# Replacements in a nanobody against the dematin headpiece

Target, the headpiece (HP) domain of human dematin: VLEQKIYPYEMLVVTNKGRTKLPPGVDRMRLERHLSAEDFSRVFAMSPEEFGKLALWKRNELKKKASLF

Starting binder, a nanobody (VHH): QVQLQESGGGLVQAGGSLRLSCAASGSTSNINNMGWYRQAPGKEREFVAAINYLGGTGYRDSVKGRFTISRDNAKNTVYLQMNSLKPEDTAVYYCAALVPGRGGLPQYWGQGTQVTVSS

This is the structural model for those sequences.
């Protein structure tokens, strides 16, 4: 796991065309961990702590809806 | 398609309170998040608060503890209670709705309501 570098949300968005160019040091499996606190609040409307308490399937659903899966 | 209509803006003294409302109509069943953004003259539109379909809430740091977003599902209406208002909160406030699969950016916007906080 790489250091948690923070990037703007639009740099982390995953598309179906496979054209996503992720910044250096990004954990592709944990894209949401690279969001600023403000972007996390804007995108998920919950704290990272609350998000982490959700069941895996629900975390994945929220990430898919936000194009971070 | 979704229509959003804001109300509740106005002029208020610093330290005062306002409550904004945003009524949603149309095809509302696929909305992931609803929220509030604001734009002061000469500045970019900025995130203020969001509420998701699970009832979770998120806030911009500078309004945390002063603003509260809530929803009345029966009325398809989202509220922003703004307390302890400061002159820096002066802006046009926009209601916004996000739908899945669009990169997390709001796709539907209201026309905006002016909030002016005088010192």
């Amino acid at each position: 796991v790489l250091e948690q570098k923070i990037y703007p949300y639009e740099m982390l968005v995953v598309t179906n065309k496979g054209r996503t160019k992720l910044p250096p040091g990004v954990d592709r499996m944990r894209l949401e961990r690279h969001l600023s606190a403000e972007d996390f609040s804007r995108v998920f409307a919950m704290s990272p702590e609350e998000f982490g308490k959700l069941a895996l399937w629900k975390r994945n659903e929220l990430k898919k809806k936000a194009s971070l899966f | 398609q979704v229509q959003l209509q804001e109300s509740g803006g106005g002029l208020v003294q610093a330290g005062g309170s306002l409550r904004l409302s945003c009524a949603a109509s149309g095809s509302t069943s696929n909305i992931n998040n609803m929220g509030w953004y604001r734009q002061a003259p000469g500045k970019e539109r900025e995130f203020v608060a969001a509420i998701n379909y699970l009832g979770g809430t998120g806030y911009r740091d500078s309004v945390k503890g002063r603003f509260t977003i809530s929803r009345d599902n029966a009325k398809n209406t989202v509220y922003l209670q703004m307390n302890s208002l400061k002159p820096e909160d002066t802006a046009v406030y926009y209601c916004a709705a996000l739908v899945p699969g669009r990169g997390g950016l709001p796709q539907y916007w209201g026309q905006g309501t002016q909030v002016t906080v005088s010192s």

The site comprised a helical stretch of the target from Glu38 to Phe44, the adjoining loop at Ala45 and Met46, and a helix from Lys58 to Ala66, with Tyr9 and its neighbours alongside. Residues are numbered sequentially along each chain, without an antibody scheme. Every structure and every effect on binding came from computational prediction, and nothing was measured. Each trial was built on and compared with the best design up to that point, called the parent.

## CDR2 and the middle of CDR3

In trial 1, tyrosine in place of Gly58 gave a design predicted to bind more weakly. The CDR2 glycine had only grazed target Ser41, Ala45 and Met46, whereas the ring pressed against these and Ser47. The binder shifted, and its framework residues Tyr37 and Phe47 came off target Arg42, suggesting too little room for a ring.

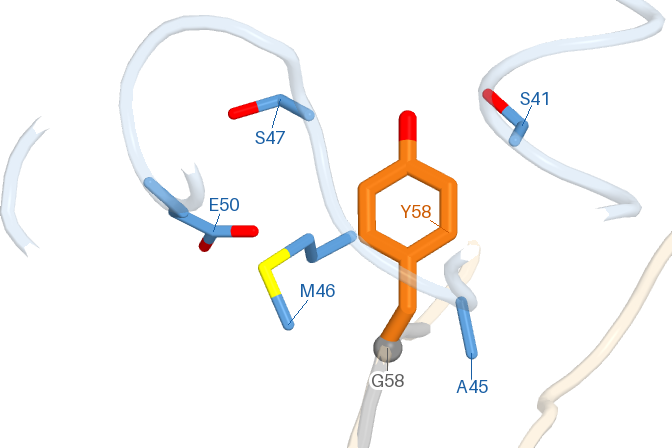
Tyrosine (orange) in place of Gly58 (gray) by target Ser41, Ala45, Met46 and Ser47 (blue), with the old binder laid onto the new pose. Here and below, any dashes link polar atoms that lie close in one sampled model; the text follows the consensus of the predictions, so the two can differ.

Trial 2, phenylalanine in place of Tyr53, left predicted binding about the same. Removing the hydroxyl ended a hydrogen bond to target Glu61, but the ring still lay against target Leu62 and Lys65. That nonpolar contact apparently sufficed in this parent, which was retained.

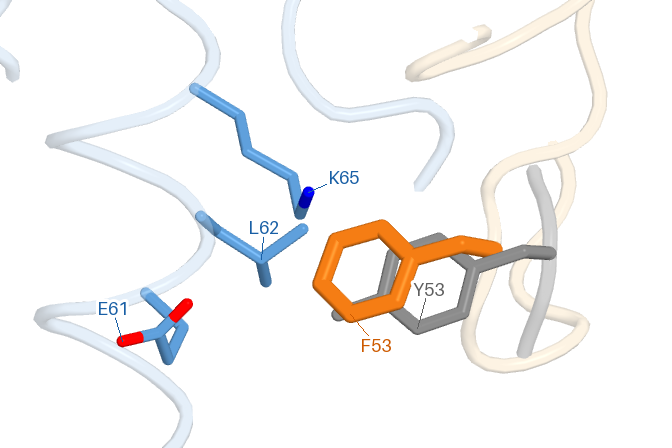
Phenylalanine in place of Tyr53, with target Glu61, Leu62 and Lys65.

With arginine in place of Gly103, trial 3 was predicted to bind much like the parent and was not carried forward. This CDR3 position exchanged a backbone hydrogen bond to target Tyr9 for contact with target Thr15, seemingly an even trade.

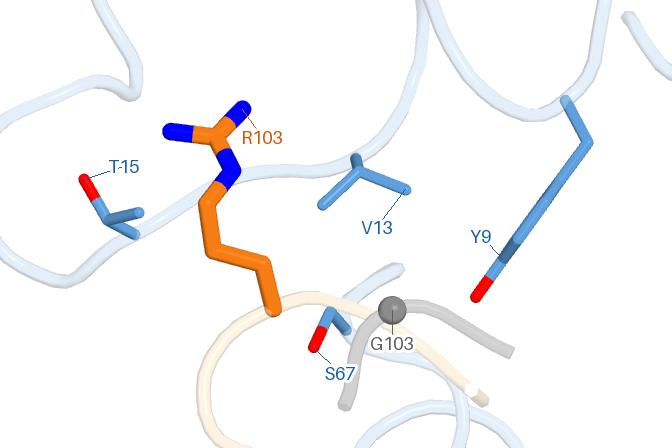
Arginine in place of Gly103, with target Tyr9 and Thr15.

Trial 4 put methionine in place of Asn52 and was predicted to bind far more weakly. The CDR2 asparagine had hydrogen-bonded to the backbone of target Phe44 and Ala45, which a longer, nonpolar side chain could not reproduce. That was a plausible cause, although the variant had no reliable pose to inspect.

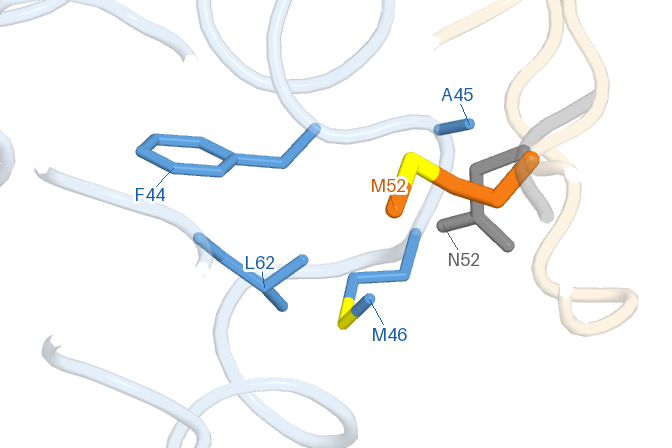
Methionine in place of Asn52, with target Phe44 and Ala45.

Phenylalanine in place of Gly103, in trial 5, probably weakened predicted binding. The ring reached target Thr15 and Lys17, but the backbone bond to target Tyr9 disappeared, as did the bond from binder Tyr53 to target Glu61. Since arginine had been tolerated, losing glycine was unlikely to be the whole explanation; this polar patch may have suited a ring poorly.

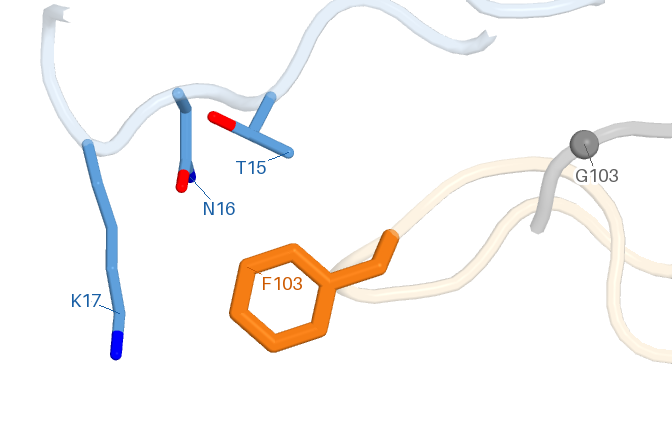
Phenylalanine in place of Gly103 by target Thr15 and Lys17, with the old binder laid onto the new pose.

In trial 6, isoleucine in place of Thr57 made little difference to predicted binding, and threonine stayed. Both residues bonded to target Ala45 backbone to backbone, an interaction that needed no side-chain hydroxyl.

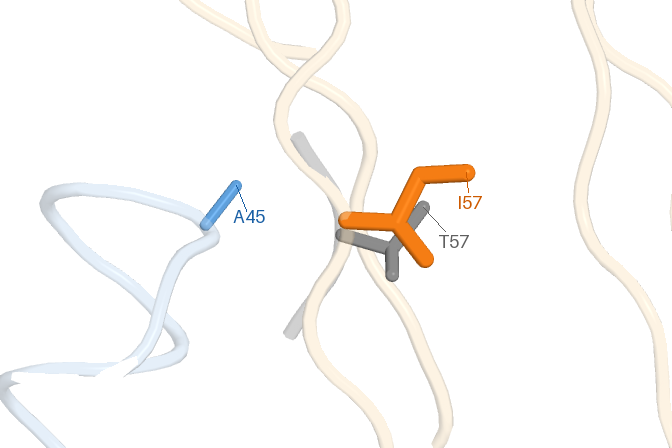
Isoleucine in place of Thr57, with target Ala45.

Trial 7 combined tryptophan in place of Gly103 with glycine in place of Leu105, and probably bound more weakly in the prediction. Tryptophan rested on target Val13 and Thr15 without the backbone bond to Tyr9, while position 105 only skimmed the target before and after. The result resembled that of phenylalanine at 103, but neither replacement could be blamed alone.

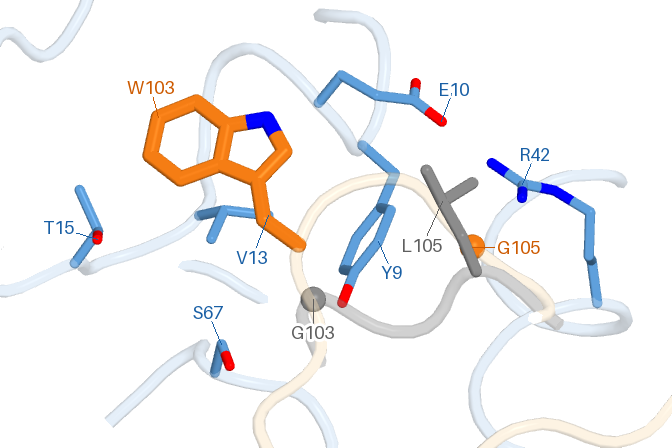
Tryptophan in place of Gly103 and glycine in place of Leu105, with target Tyr9, Val13, Thr15 and Arg42.

## CDR2 along the target's Ala45 and Met46 loop

Serine in place of Gly56 and alanine in place of Gly58, paired in trial 8, gave a design predicted to bind slightly more tightly. It became the parent. Where the glycines had made only glancing contact, Ser56 now met target Met46 and Ala58 sat against target Ser41 and Ala45. Small side chains plausibly filled spare room, though their contributions were not separated. Elsewhere, binder Asn33 gained a hydrogen bond to the backbone of target Arg42, while binder Tyr53 lost its bond to target Glu61.

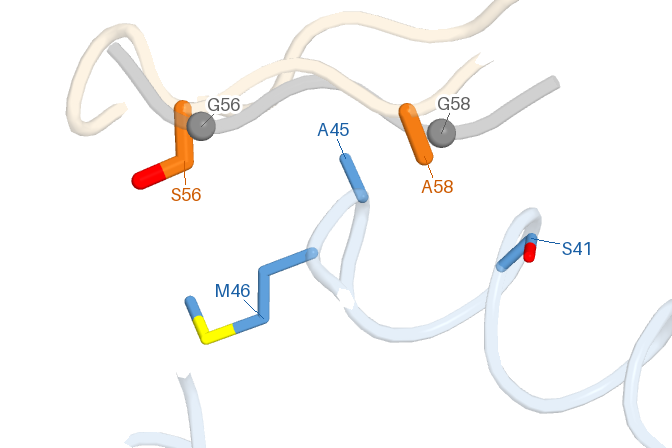
Serine in place of Gly56 and alanine in place of Gly58, with target Ser41, Ala45 and Met46.

Trial 9, asparagine in place of Ser56, was predicted to bind about as tightly as the parent. Either small polar residue could lie against target Met46, and serine was kept.

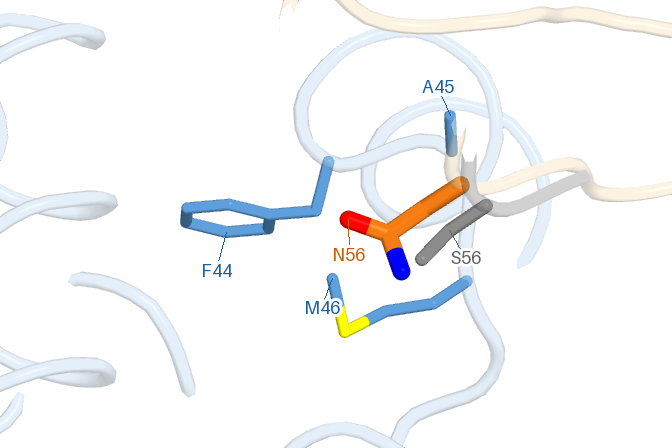
Asparagine in place of Ser56, with target Ala45 and Met46.

## The CDR loops around the target's helices

With tyrosine in place of Asn32, trial 10 was predicted to bind more tightly and became the parent. The CDR1 asparagine had scarcely reached target Lys65. Tyrosine settled against target Val43, Leu62 and Lys65 and hydrogen-bonded to the Leu62 backbone. Its ring appeared to bridge the nonpolar faces of the helices while its hydroxyl found a polar partner. Binder Tyr53 also regained its bond to target Glu61.

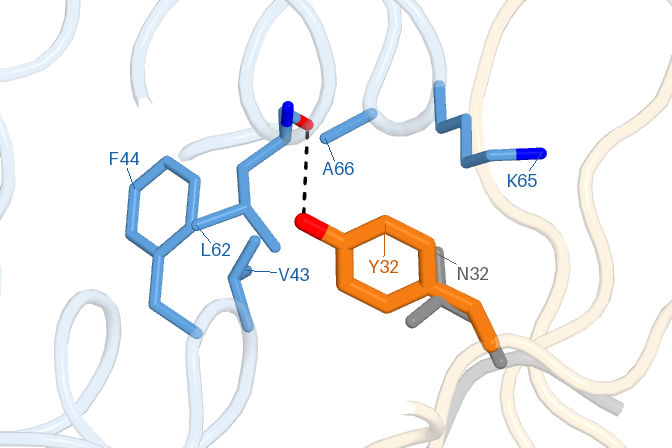
Tyrosine in place of Asn32, with target Val43, Leu62 and Lys65.

In trial 11, glutamine in place of Gly104 probably weakened predicted binding. Glycine had brushed target Tyr9, Val13 and Ser67; glutamine brushed only Ser67. Binder Leu105 also came away from target Tyr9, so the CDR3 loop may have depended on glycine's flexibility.

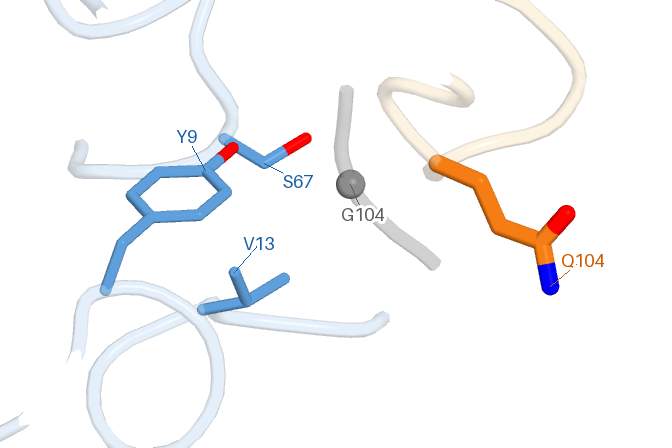
Glutamine in place of Gly104, with target Tyr9, Val13 and Ser67.

Phenylalanine in place of Leu98 left predicted binding essentially unchanged in trial 12 and was not kept. The larger CDR3 side chain turned a marginal contact with target Val43 into a firm one, without evident benefit.

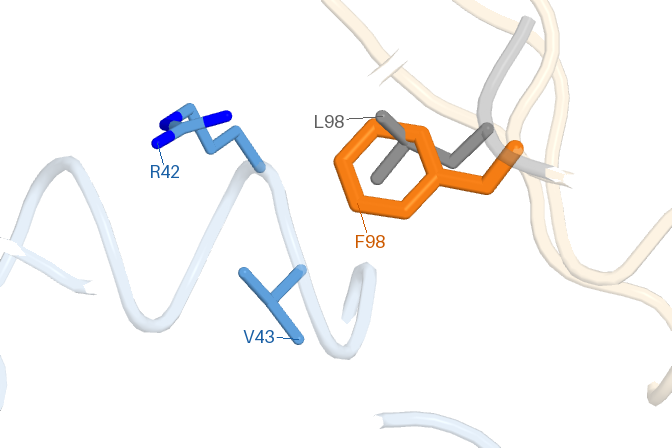
Phenylalanine in place of Leu98, with target Arg42 and Val43.

Trial 13 put phenylalanine in place of Tyr53 on the current parent, and predicted binding was probably weaker. As in trial 2, the ring stayed on target Leu62 and Lys65 and the bond to Glu61 vanished. This time binder Phe47 also left target Glu38 and Arg42, and binder Ala58 left target Ser41. The hydroxyl's value seemed to depend on the surrounding interface.

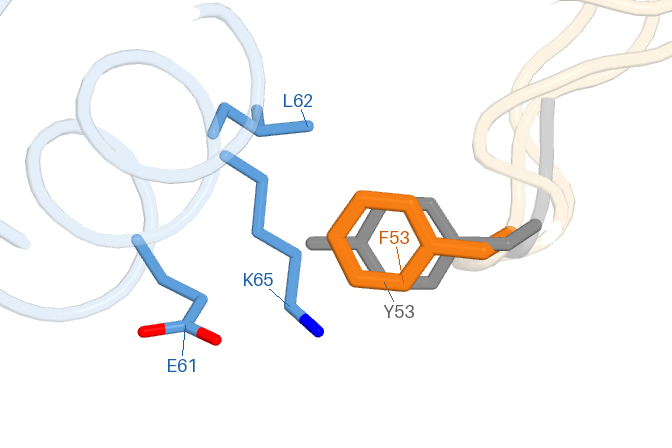
Phenylalanine in place of Tyr53, with target Glu61, Leu62 and Lys65.

Isoleucine in place of Tyr53, in trial 14, probably made the modelled binder hold more weakly. The contacts with target Glu61, Leu62 and Lys65 gave way to nothing persistent, suggesting that a shorter, branched side chain lacked the ring's reach.

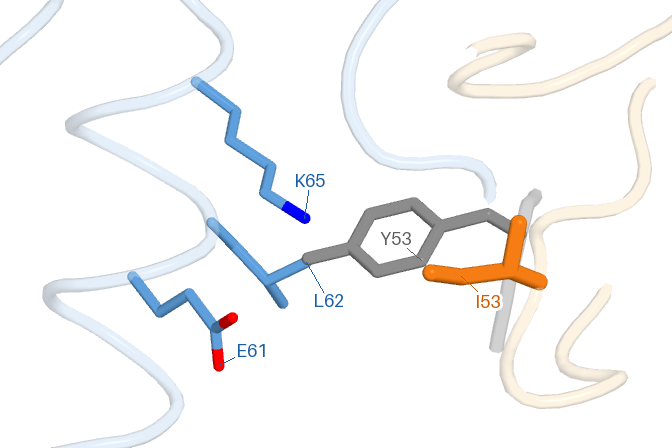
Isoleucine in place of Tyr53, with target Glu61, Leu62 and Lys65.

## CDR2 and the flanks of CDR3

Trial 15 joined aspartate in place of Ala58 with glutamate in place of Gln107 and was predicted to bind far more weakly. Ala58 had fitted against target Ser41 and Ala45, and Gln107 had hydrogen-bonded to target Arg42. Burying a charge at position 58 could have been costly, but with paired replacements and no dependable pose, the cause remained open.

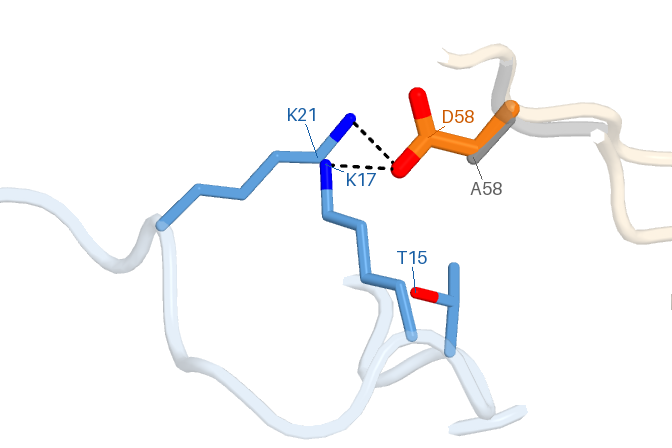
Aspartate in place of Ala58 with target Thr15, Lys17 and Lys21, the old binder laid onto the new pose.

Methionine in place of Asn52 together with phenylalanine in place of Leu98 gave, in trial 16, a design predicted to bind far more weakly. No trustworthy pose emerged. Phenylalanine alone had been neutral on this parent, so suspicion fell on methionine, which removed the amide bonded to the backbone of target Phe44.

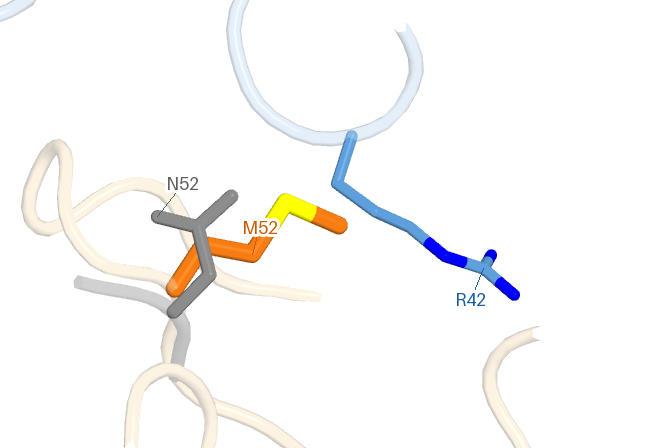
Methionine in place of Asn52 with target Arg42, the old binder laid onto the new pose.

In trial 17, valine in place of Ala50 probably weakened predicted binding. Alanine had lightly touched target Ser41 and Ala45, whereas valine pressed on Arg42 and Ala45. Binder Phe47 lost target Ser41, binder Ser56 lost target Met46, and binder Arg102 approached the likewise positive target Lys17. The added bulk may have disturbed the surrounding fit.

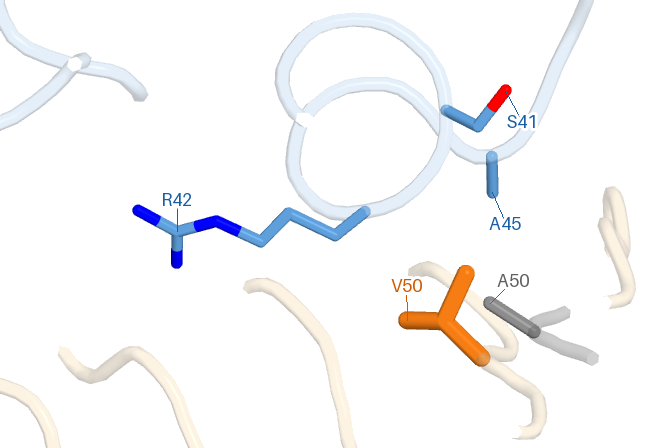
Valine in place of Ala50, with target Ser41, Arg42 and Ala45.

Trial 18, asparagine in place of Ser56 on the current parent, was predicted to bind about equally well. Contact with target Met46 persisted, as in trial 9, and gains and losses elsewhere apparently cancelled. Serine stayed.

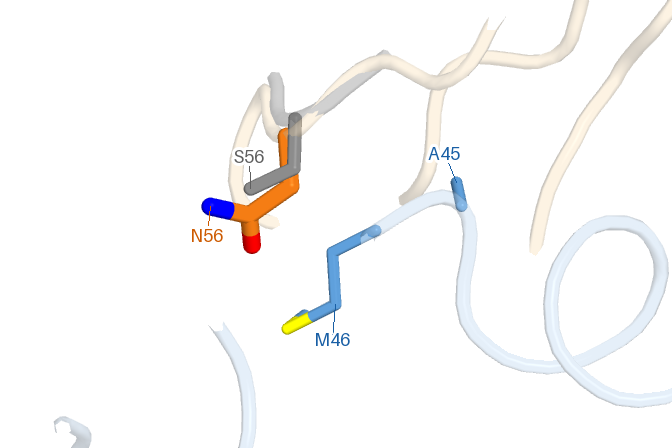
Asparagine in place of Ser56, with target Ala45 and Met46.

With leucine in place of Pro106, trial 19 was predicted to bind more tightly and became the parent. Neither residue touched the target consistently, so contacts did not explain the gain. Relieving proline's constraint on the CDR3 backbone was one possibility.

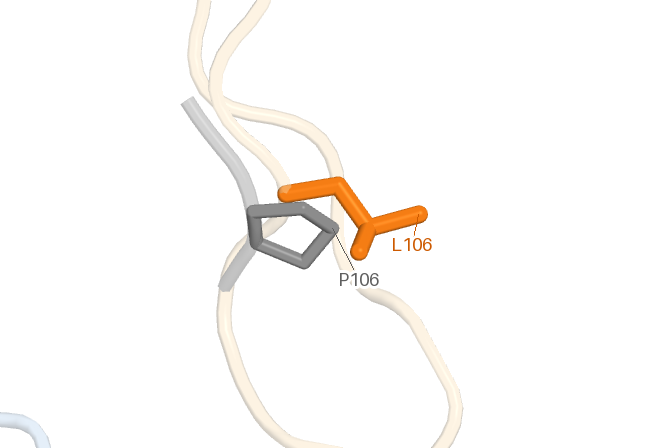
Leucine in place of Pro106, with no target residue near enough to be drawn.

## The whole interface

The best design carried Tyr32, Ser56, Ala58 and Leu106. It was predicted to bind far more tightly than the starting nanobody, with moderate confidence in the modelled interface.

Final sequence: QVQLQESGGGLVQAGGSLRLSCAASGSTSNIYNMGWYRQAPGKEREFVAAINYLGSTAYRDSVKGRFTISRDNAKNTVYLQMNSLKPEDTAVYYCAALVPGRGGLLQYWGQGTQVTVSS

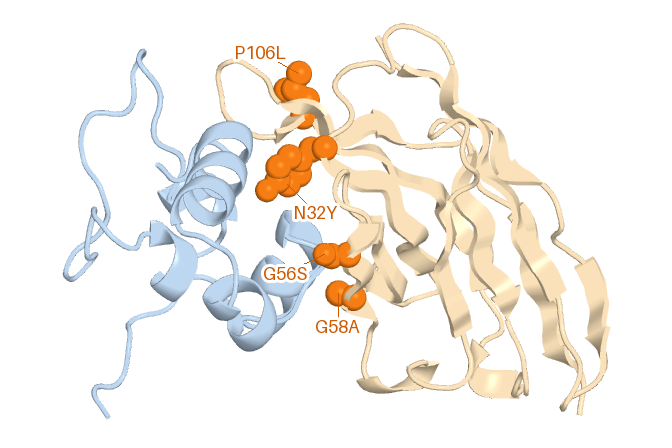
The final complex, with the target pale blue, the binder pale orange and side chains that differ from the start as orange spheres.

The predictions favored aromatic residues over the target's helices: tyrosine at binder position 32 across target Val43, Leu62, Lys65 and Ala66, and tyrosine at 53 reaching target Glu61. Along the target's Phe44 to Met46 stretch, they favored asparagine at binder position 52 and small side chains at 50, 56 and 58, while 57 bonded through its backbone and tolerated isoleucine. In CDR3 they favored leucine at 106 and probably glycine at 104. Binder Asn33, Tyr37, Phe47, Leu54 and Leu105 also carried the interface, although none was varied alone.

The predictions argued against methionine at 52, tyrosine at 58, and the acidic pair at 58 and 107. Less certainly, they disfavored aromatics at 103, valine at 50 and giving up Tyr53.